The target is ribosomal protein S18 acetylase RimI from Bacillales.

Target sequence: MIVRRAEAGDERGMAAVHVESWKTTYRGIVSDKYLESLKIEEREESWKKGIFHTKAFVAEKERGIVGFANGGRERSGNYPGYDGELYAIYLLKECQGQGAGHELVRQVAIALNHMGFGAMLVRVLRNNPSRYFYEALGGIRIGTERIEIGGDLLEEWVYGWPDLNVLDDEGGEK

Starting binder: SKAFEILNKNVKEVMFFIMIMSAEEVRKIAKDLKDYLFENFDLSEEEKEEVEETLQRLKSDAYFYRH

Predicted structure:
Amino acid sequence: MIVRRAEAGDERGMAAVHVESWKTTYRGIVSDKYLESLKIEEREESWKKGIFHTKAFVAEKERGIVGFANGGRERSGNYPGYDGELYAIYLLKECQGQGAGHELVRQVAIALNHMGFGAMLVRVLRNNPSRYFYEALGGIRIGTERIEIGGDLLEEWVYGWPDLNVLDDEGGEK
Amino acid sequence: SKAFEILNKNVKEVMFFIMIMSAEEVRKIAKDLKDYLFENFDLSEEEKEEVEETLQRLKSDAYFYRH
């Protein structure tokens, strides 16, 4: 498994991982109506438009893309000192637990540091166990937000890394 | 119709930038666009419902690209 910068042509694989991961991760949390409305072809078209708007990386195996992460400038402006944001990270279930998630986050952090950002945050639904992954990487809880998905109000926790160098320095050890 | 041409054009523009916009920005644009269309066009109840469904989907899609 390799982690690399996303390239033109990766959009279908990224969309497939994104949609599949959403349908499994958010079942029982986000409405079934919204989840069933997610179509890979529509999301592929969105990725074609925006793949280079963000700092995106893919995890790739012999048969294709099995994960991705992306990040960029923090979008809300509500967290002084946190100029960067990890926008999304997903891995197919069978590929989790092999260090690819950590490497994806590390690559996003390096790209954000090259943009001049020293810190980043990530948003995660309160009931999503992926928050423990962020905590294991040294993320600290810095806030709470409410969001609307499919007409439902949900609670998110916001995790931050006040010094991105902690993520960069771990690359040689794993 | 002209109202739906305006709706669809603006939705396409938001979707082009969706990955770098905040959910708050998308929500505000959706609200402002709805208010504009309801104030400036004589829309049937079915047309109003279609506008609201379209803009609700746009707001939900903003979250899809946040996580």
């Amino acid at each position: 498994m390799i982690v690399r910068r996303a390239e033109a042509g990766d959009e279908r694989g990224m969309a497939a991982v994104h949609v599949e991961s959403w349908k499994t991760t958010y079942r029982g949390i986000v409405s079934d109506k919204y989840l069933e409305s997610l179509k890979i072809e529509e999301r592929e078209e969105s990725w074609k438009k925006g793949i280079f708007h963000t700092k995106a990386f893919v995890a790739e195996k012999e048969r294709g893309i099995v994960g991705f992460a992306n990040g960029g400038r923090e979008r809300s402006g509500n967290y002084p000192g946190y100029d960067g944001e990890l926008y999304a990270i997903y891995l197919l279930k069978e590929c989790q637990g092999q260090g690819a998630g950590h490497e994806l986050v590390r690559q996003v952090a390096i790209a954000l540091n090259h943009m001049g950002f020293g810190a980043m945050l990530v948003r995660v639904l309160r009931n999503n166990p992926s928050r423990y992954f962020y905590e294991a990487l040294g993320g600290i809880r810095i806030g709470t937000e409410r969001i609307e998905i499919g007409g439902d109000l949900l609670e998110e926790w916001v995790y931050g890394w006040p010094d991105l160098n902690v993520l960069d320095d771990e690359g040689g050890e794993k | 119709s002209k109202a739906f041409e305006i709706l669809n054009k603006n939705v396409k523009e938001v979707m082009f930038f969706i990955m770098i916009m905040s959910a708050e920005e998308v929500r505000k644009i959706a609200k402002d666009l709805k208010d504009y269309l309801f104030e400036n066009f004589d829309l049937s109840e079915e047309e109003k419902e279609e506008v609201e469904e379209t803009l609700q989907r746009l707001k939900s899609d903003a979250y899809f690209y946040r996580h």

All structures and binding changes described here are computational predictions, not experimental observations.

The first step mutates the binder's Arg57 to Met, and predicted binding is essentially unchanged. On helix 3, arginine forms a salt bridge with the target's Glu42 but also lies near its positive Arg43. Methionine gives up both attraction and repulsion, which may cancel, and still packs against the target's Tyr34. The starting design remains the current lead.

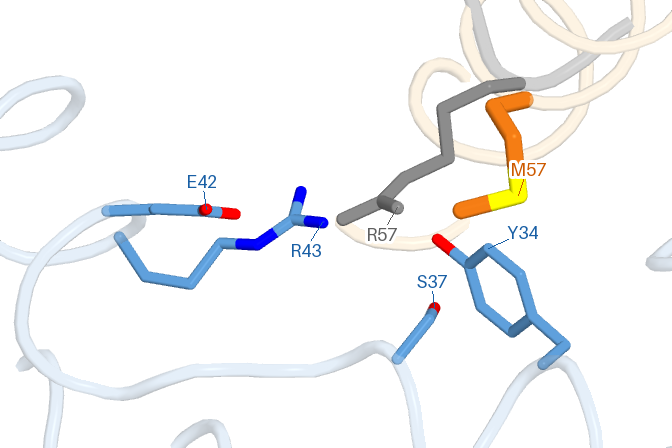
Arg57 to Met, with the old side chain in gray, the new one in orange and target residues Tyr34, Ser37, Glu42 and Arg43 in blue. In every panel, a dashed line is a polar contact in that particular model; the description keeps to bonds found in a majority of the models.

Mutating His67 to Gln, at the binder's C-terminus, makes the modelled interaction stronger. Glutamine keeps a backbone hydrogen bond with the target's Tyr87 and packs against Val124, but loses histidine's bonds to Trp22, Tyr90, Arg123 and Glu156. Those contacts do not explain the gain, though a flexible side chain may fit more easily than a ring. This becomes the current lead.

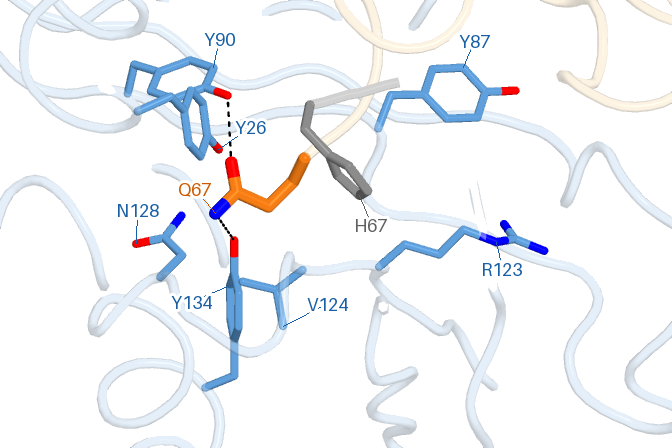
His67 to Gln, with target residues including Tyr87, Tyr90, Arg123 and Val124.

With Phe64 to Ile, at the end of helix 3, predicted affinity decreases. Both side chains lie against the target's His18, Trp22, Leu38 and Arg43, but isoleucine does not reach Val19. Its branch close to the backbone may suit the helix or this largely hydrophobic pocket poorly. Phenylalanine stays.

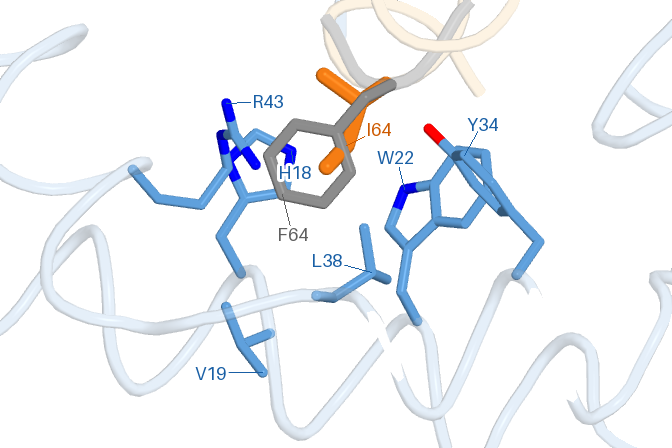
Phe64 to Ile, with target residues His18, Val19, Trp22, Leu38 and Arg43.

Arg66 to Gly, in the binder's tail, is predicted to destabilize the complex and is dropped. Arginine packs against the target's Arg123 and forms salt bridges with Glu145 and Glu156, whereas glycine only grazes Arg75 and Tyr87. The binder's Tyr65 also loses its hydrogen bond to the target's Ser46, so glycine may loosen the neighboring tail too.

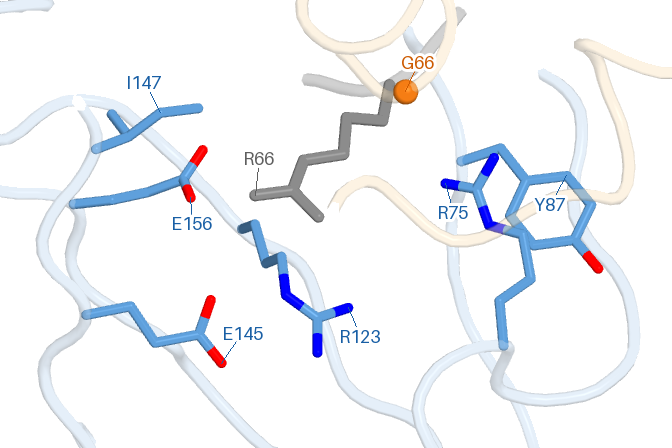
Arg66 to Gly, with target residues including Arg75, Arg123, Glu145 and Glu156.

Predicted binding is much weaker after Tyr65 to Leu. This tail tyrosine rests against the target's His18 and hydrogen-bonds to Ser46 and, through its backbone, to Arg75. Leucine, with neither ring nor hydroxyl, contacts Arg43 instead. The binder's salt bridges to the target's Glu42 and Arg43 also disappear, suggesting that tyrosine helps position helix 3. It is retained.

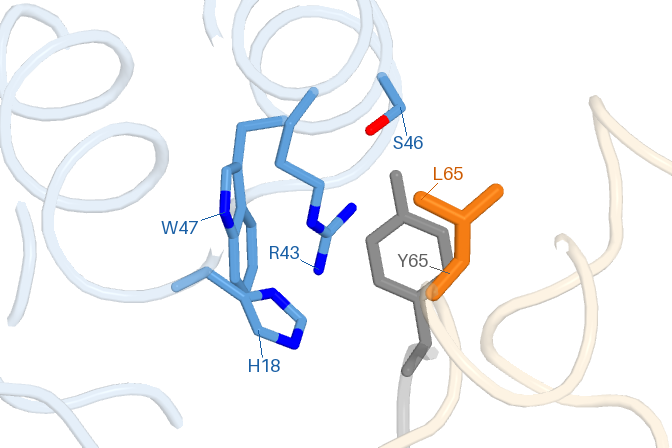
Tyr65 to Leu, with target residues His18, Arg43, Ser46 and Trp47.

Met21 to Phe, in the loop after helix 1, is predicted to diminish binding sharply. Methionine makes only glancing contact with the target's Arg75, and the mutant cannot be placed reliably on the target. The contacts offer no explanation, although a rigid ring might disturb the binder's own packing. The current lead stands.

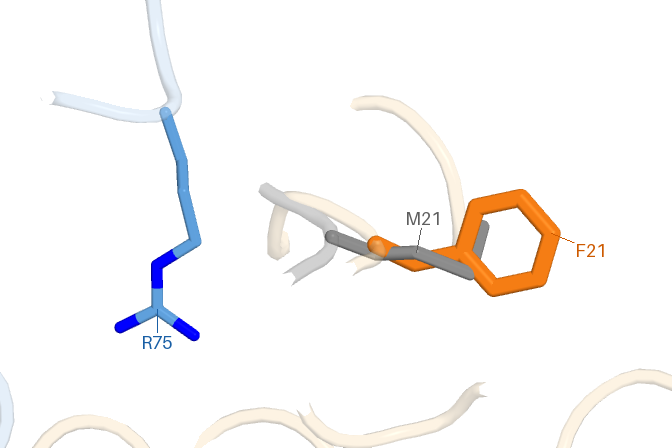
Met21 to Phe, with the target's Arg75.

Predicted affinity increases with Ser22 to Asp, in the same loop. Serine lies against the target's Arg75, and aspartate keeps that contact while also reaching Ser76. A negative charge plausibly suits the nearby arginine, though no salt bridge is modelled. Asp22 joins Gln67 in the current lead.

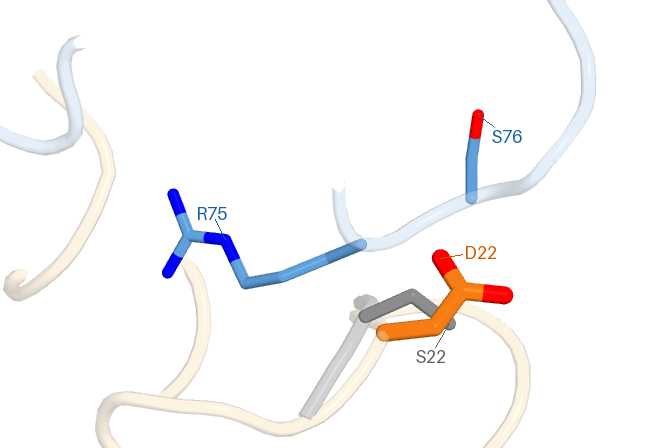
Ser22 to Asp, with target residues Arg75 and Ser76.

Phe64 to Leu is predicted to stabilize the complex and is carried forward. Leucine keeps the backbone hydrogen bond to the target's His18 and packs against Trp22, Leu38 and Arg43. Like isoleucine, it misses Val19, so that loss alone cannot explain the earlier result. Branching farther from the backbone probably fits better. Elsewhere, the binder's Arg27 gains a salt bridge with the target's Glu148, while the binder's Asp61 loses one with the target's Arg43.

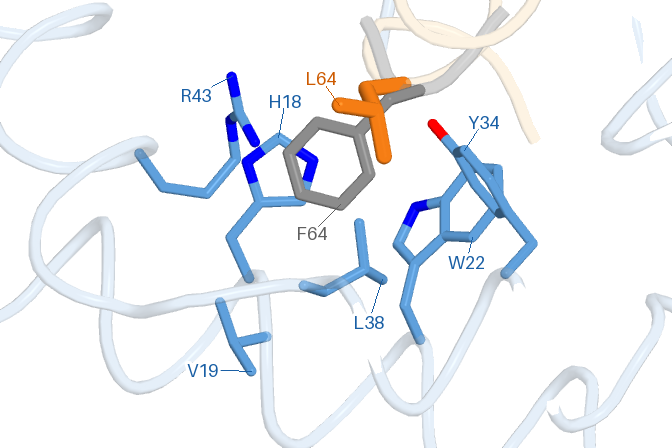
Phe64 to Leu, with target residues His18, Val19, Trp22, Leu38 and Arg43.

The modelled interaction gets much weaker with Arg57 to Ala, which is not kept. In the current lead, arginine hydrogen-bonds to the backbone of the target's Ser37 and pairs with Glu42, while alanine makes no lasting contact. Since methionine was tolerated, albeit in the starting design, reaching the target may matter more here than carrying a charge.

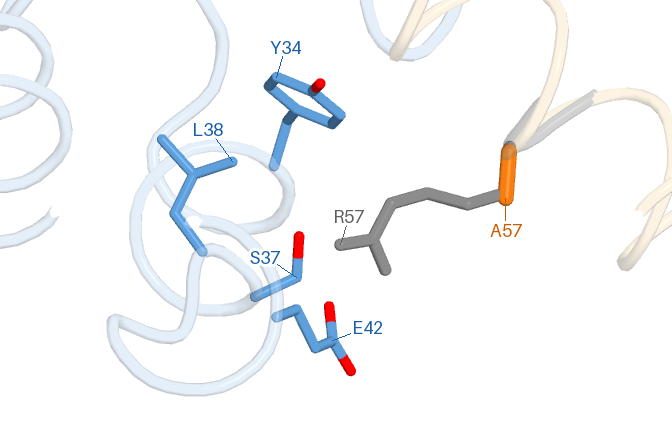
Arg57 to Ala, with target residues Tyr34, Ser37, Leu38 and Glu42.

Changing Gln67 to Lys weakens predicted binding. In the current lead, glutamine nestles among the target's Ala88, Ile89, Tyr90, Val124 and Tyr134, hydrogen-bonding to Tyr134 and the Ile89 backbone. Lysine still packs against Ile89 and Tyr90 but loses both bonds. A positive charge is probably costly in this enclosed site, and glutamine stays.

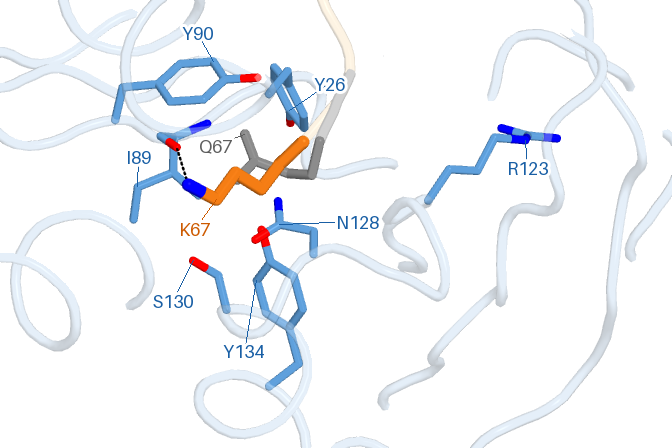
Gln67 to Lys, with target residues including Ile89, Tyr90, Arg123 and Tyr134.

Leu64 to Arg is predicted to destabilize the complex severely, leaving no trustworthy bound arrangement. The mutation would put a positive charge where leucine meets the target's hydrophobic Trp22 and Leu38, right beside its Arg43. Burial and repulsion are both plausible causes. Leucine is kept.

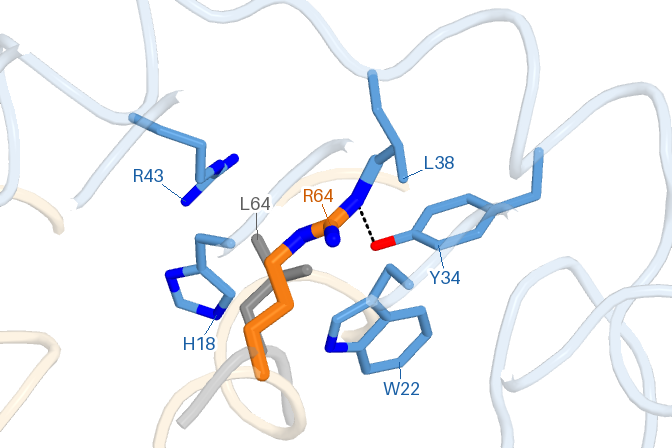
Leu64 to Arg, with target residues His18, Trp22, Tyr34, Leu38 and Arg43.

With Gln67 to Met, predicted affinity stays about level. Methionine retains none of glutamine's network and shows only a backbone hydrogen bond with the target's Tyr87. The contacts do not account for this tolerance, but it suggests that glutamine's bonds are dispensable and that lysine's problem is its charge. The current lead is unchanged.

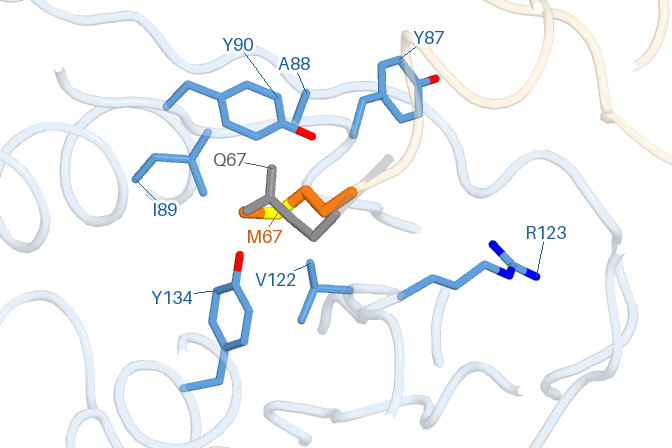
Gln67 to Met, with target residues including Tyr87, Ile89, Tyr90 and Tyr134.

Arg66 to Phe is predicted to diminish binding. The ring lies against the target's Arg75 and Arg123, removing the like-charge pairing and preserving a backbone hydrogen bond to Tyr90. However, the salt bridges with Glu145 and Glu156 are gone, and a wholly nonpolar ring may be a poor substitute among so many charges. Arginine remains.

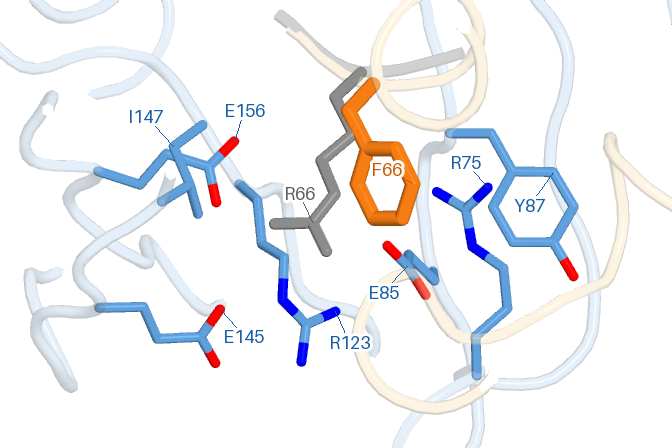
Arg66 to Phe, with target residues including Arg75, Arg123, Glu145 and Glu156.

The step from Arg66 to Tyr leaves the modelled interaction about as strong as before. Tyrosine makes the same contacts as phenylalanine with the target's Arg75, Arg123 and Tyr90, so the salt bridges appear replaceable. Its hydroxyl may suit the polar surroundings better, though no hydrogen bond from it is modelled. The current lead keeps arginine.

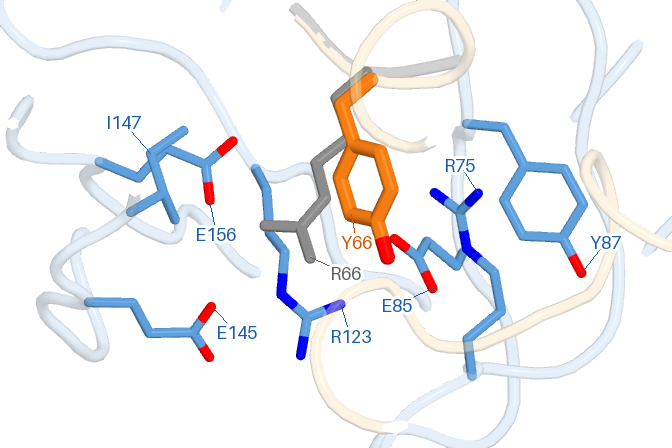
Arg66 to Tyr, with target residues including Arg75, Arg123, Glu145 and Glu156.

Gln56 to Arg, on helix 3, makes little difference to predicted binding and is not adopted. Glutamine only brushes the target's Glu148, Gly150 and Gly151, and arginine finds no steady partner despite the nearby glutamate. This position seems peripheral to the interface.

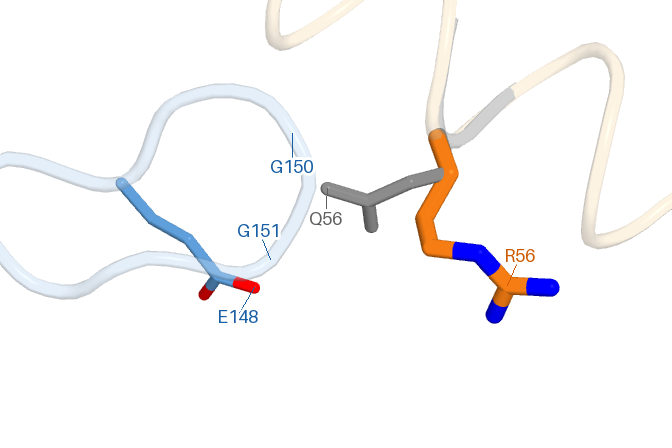
Gln56 to Arg, with target residues Glu148, Gly150 and Gly151.

The best design combines His67 to Gln, Ser22 to Asp and Phe64 to Leu. Its predicted binding is much stronger than that of the starting binder, and its interface is modelled with confidence.

Final binder: SKAFEILNKNVKEVMFFIMIMDAEEVRKIAKDLKDYLFENFDLSEEEKEEVEETLQRLKSDAYLYRQ

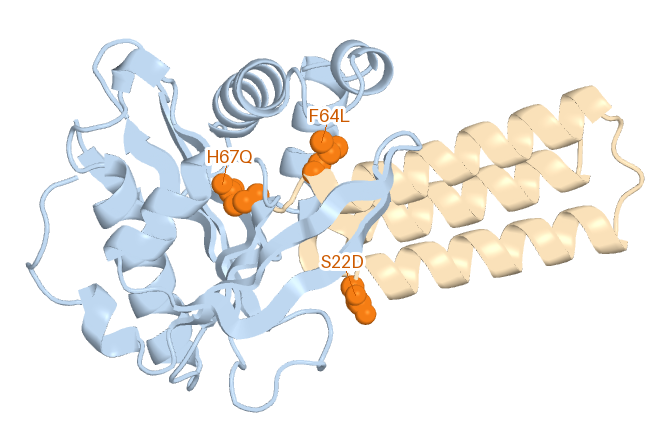
The final complex, with the target in pale blue, the binder in pale orange and the side chains that differ from the start as orange spheres.

The predictions favor a binder anchored by helix 3 and its tail. Binder position 64 does best with leucine against the target's Trp22 and Leu38, and position 65 with tyrosine near the target's His18, Ser46 and Trp47. Position 57 appears to need a long side chain, arginine or methionine. Position 66 accepts arginine or tyrosine in the target's mixed-charge patch, and position 67 prefers neutral, flexible glutamine or methionine. A second contact area benefits from aspartate at binder position 22, beside the target's Arg75. The nearby binder residues Phe16, Met19 and Ile20 pack on the target helix and loop spanning Trp47 to Thr54, though their importance is untested.

On the binder, the predictions argue most strongly against arginine at 64, leucine at 65, alanine at 57 and phenylalanine at 21. They also disfavor isoleucine at 64, glycine or phenylalanine at 66, and lysine at 67.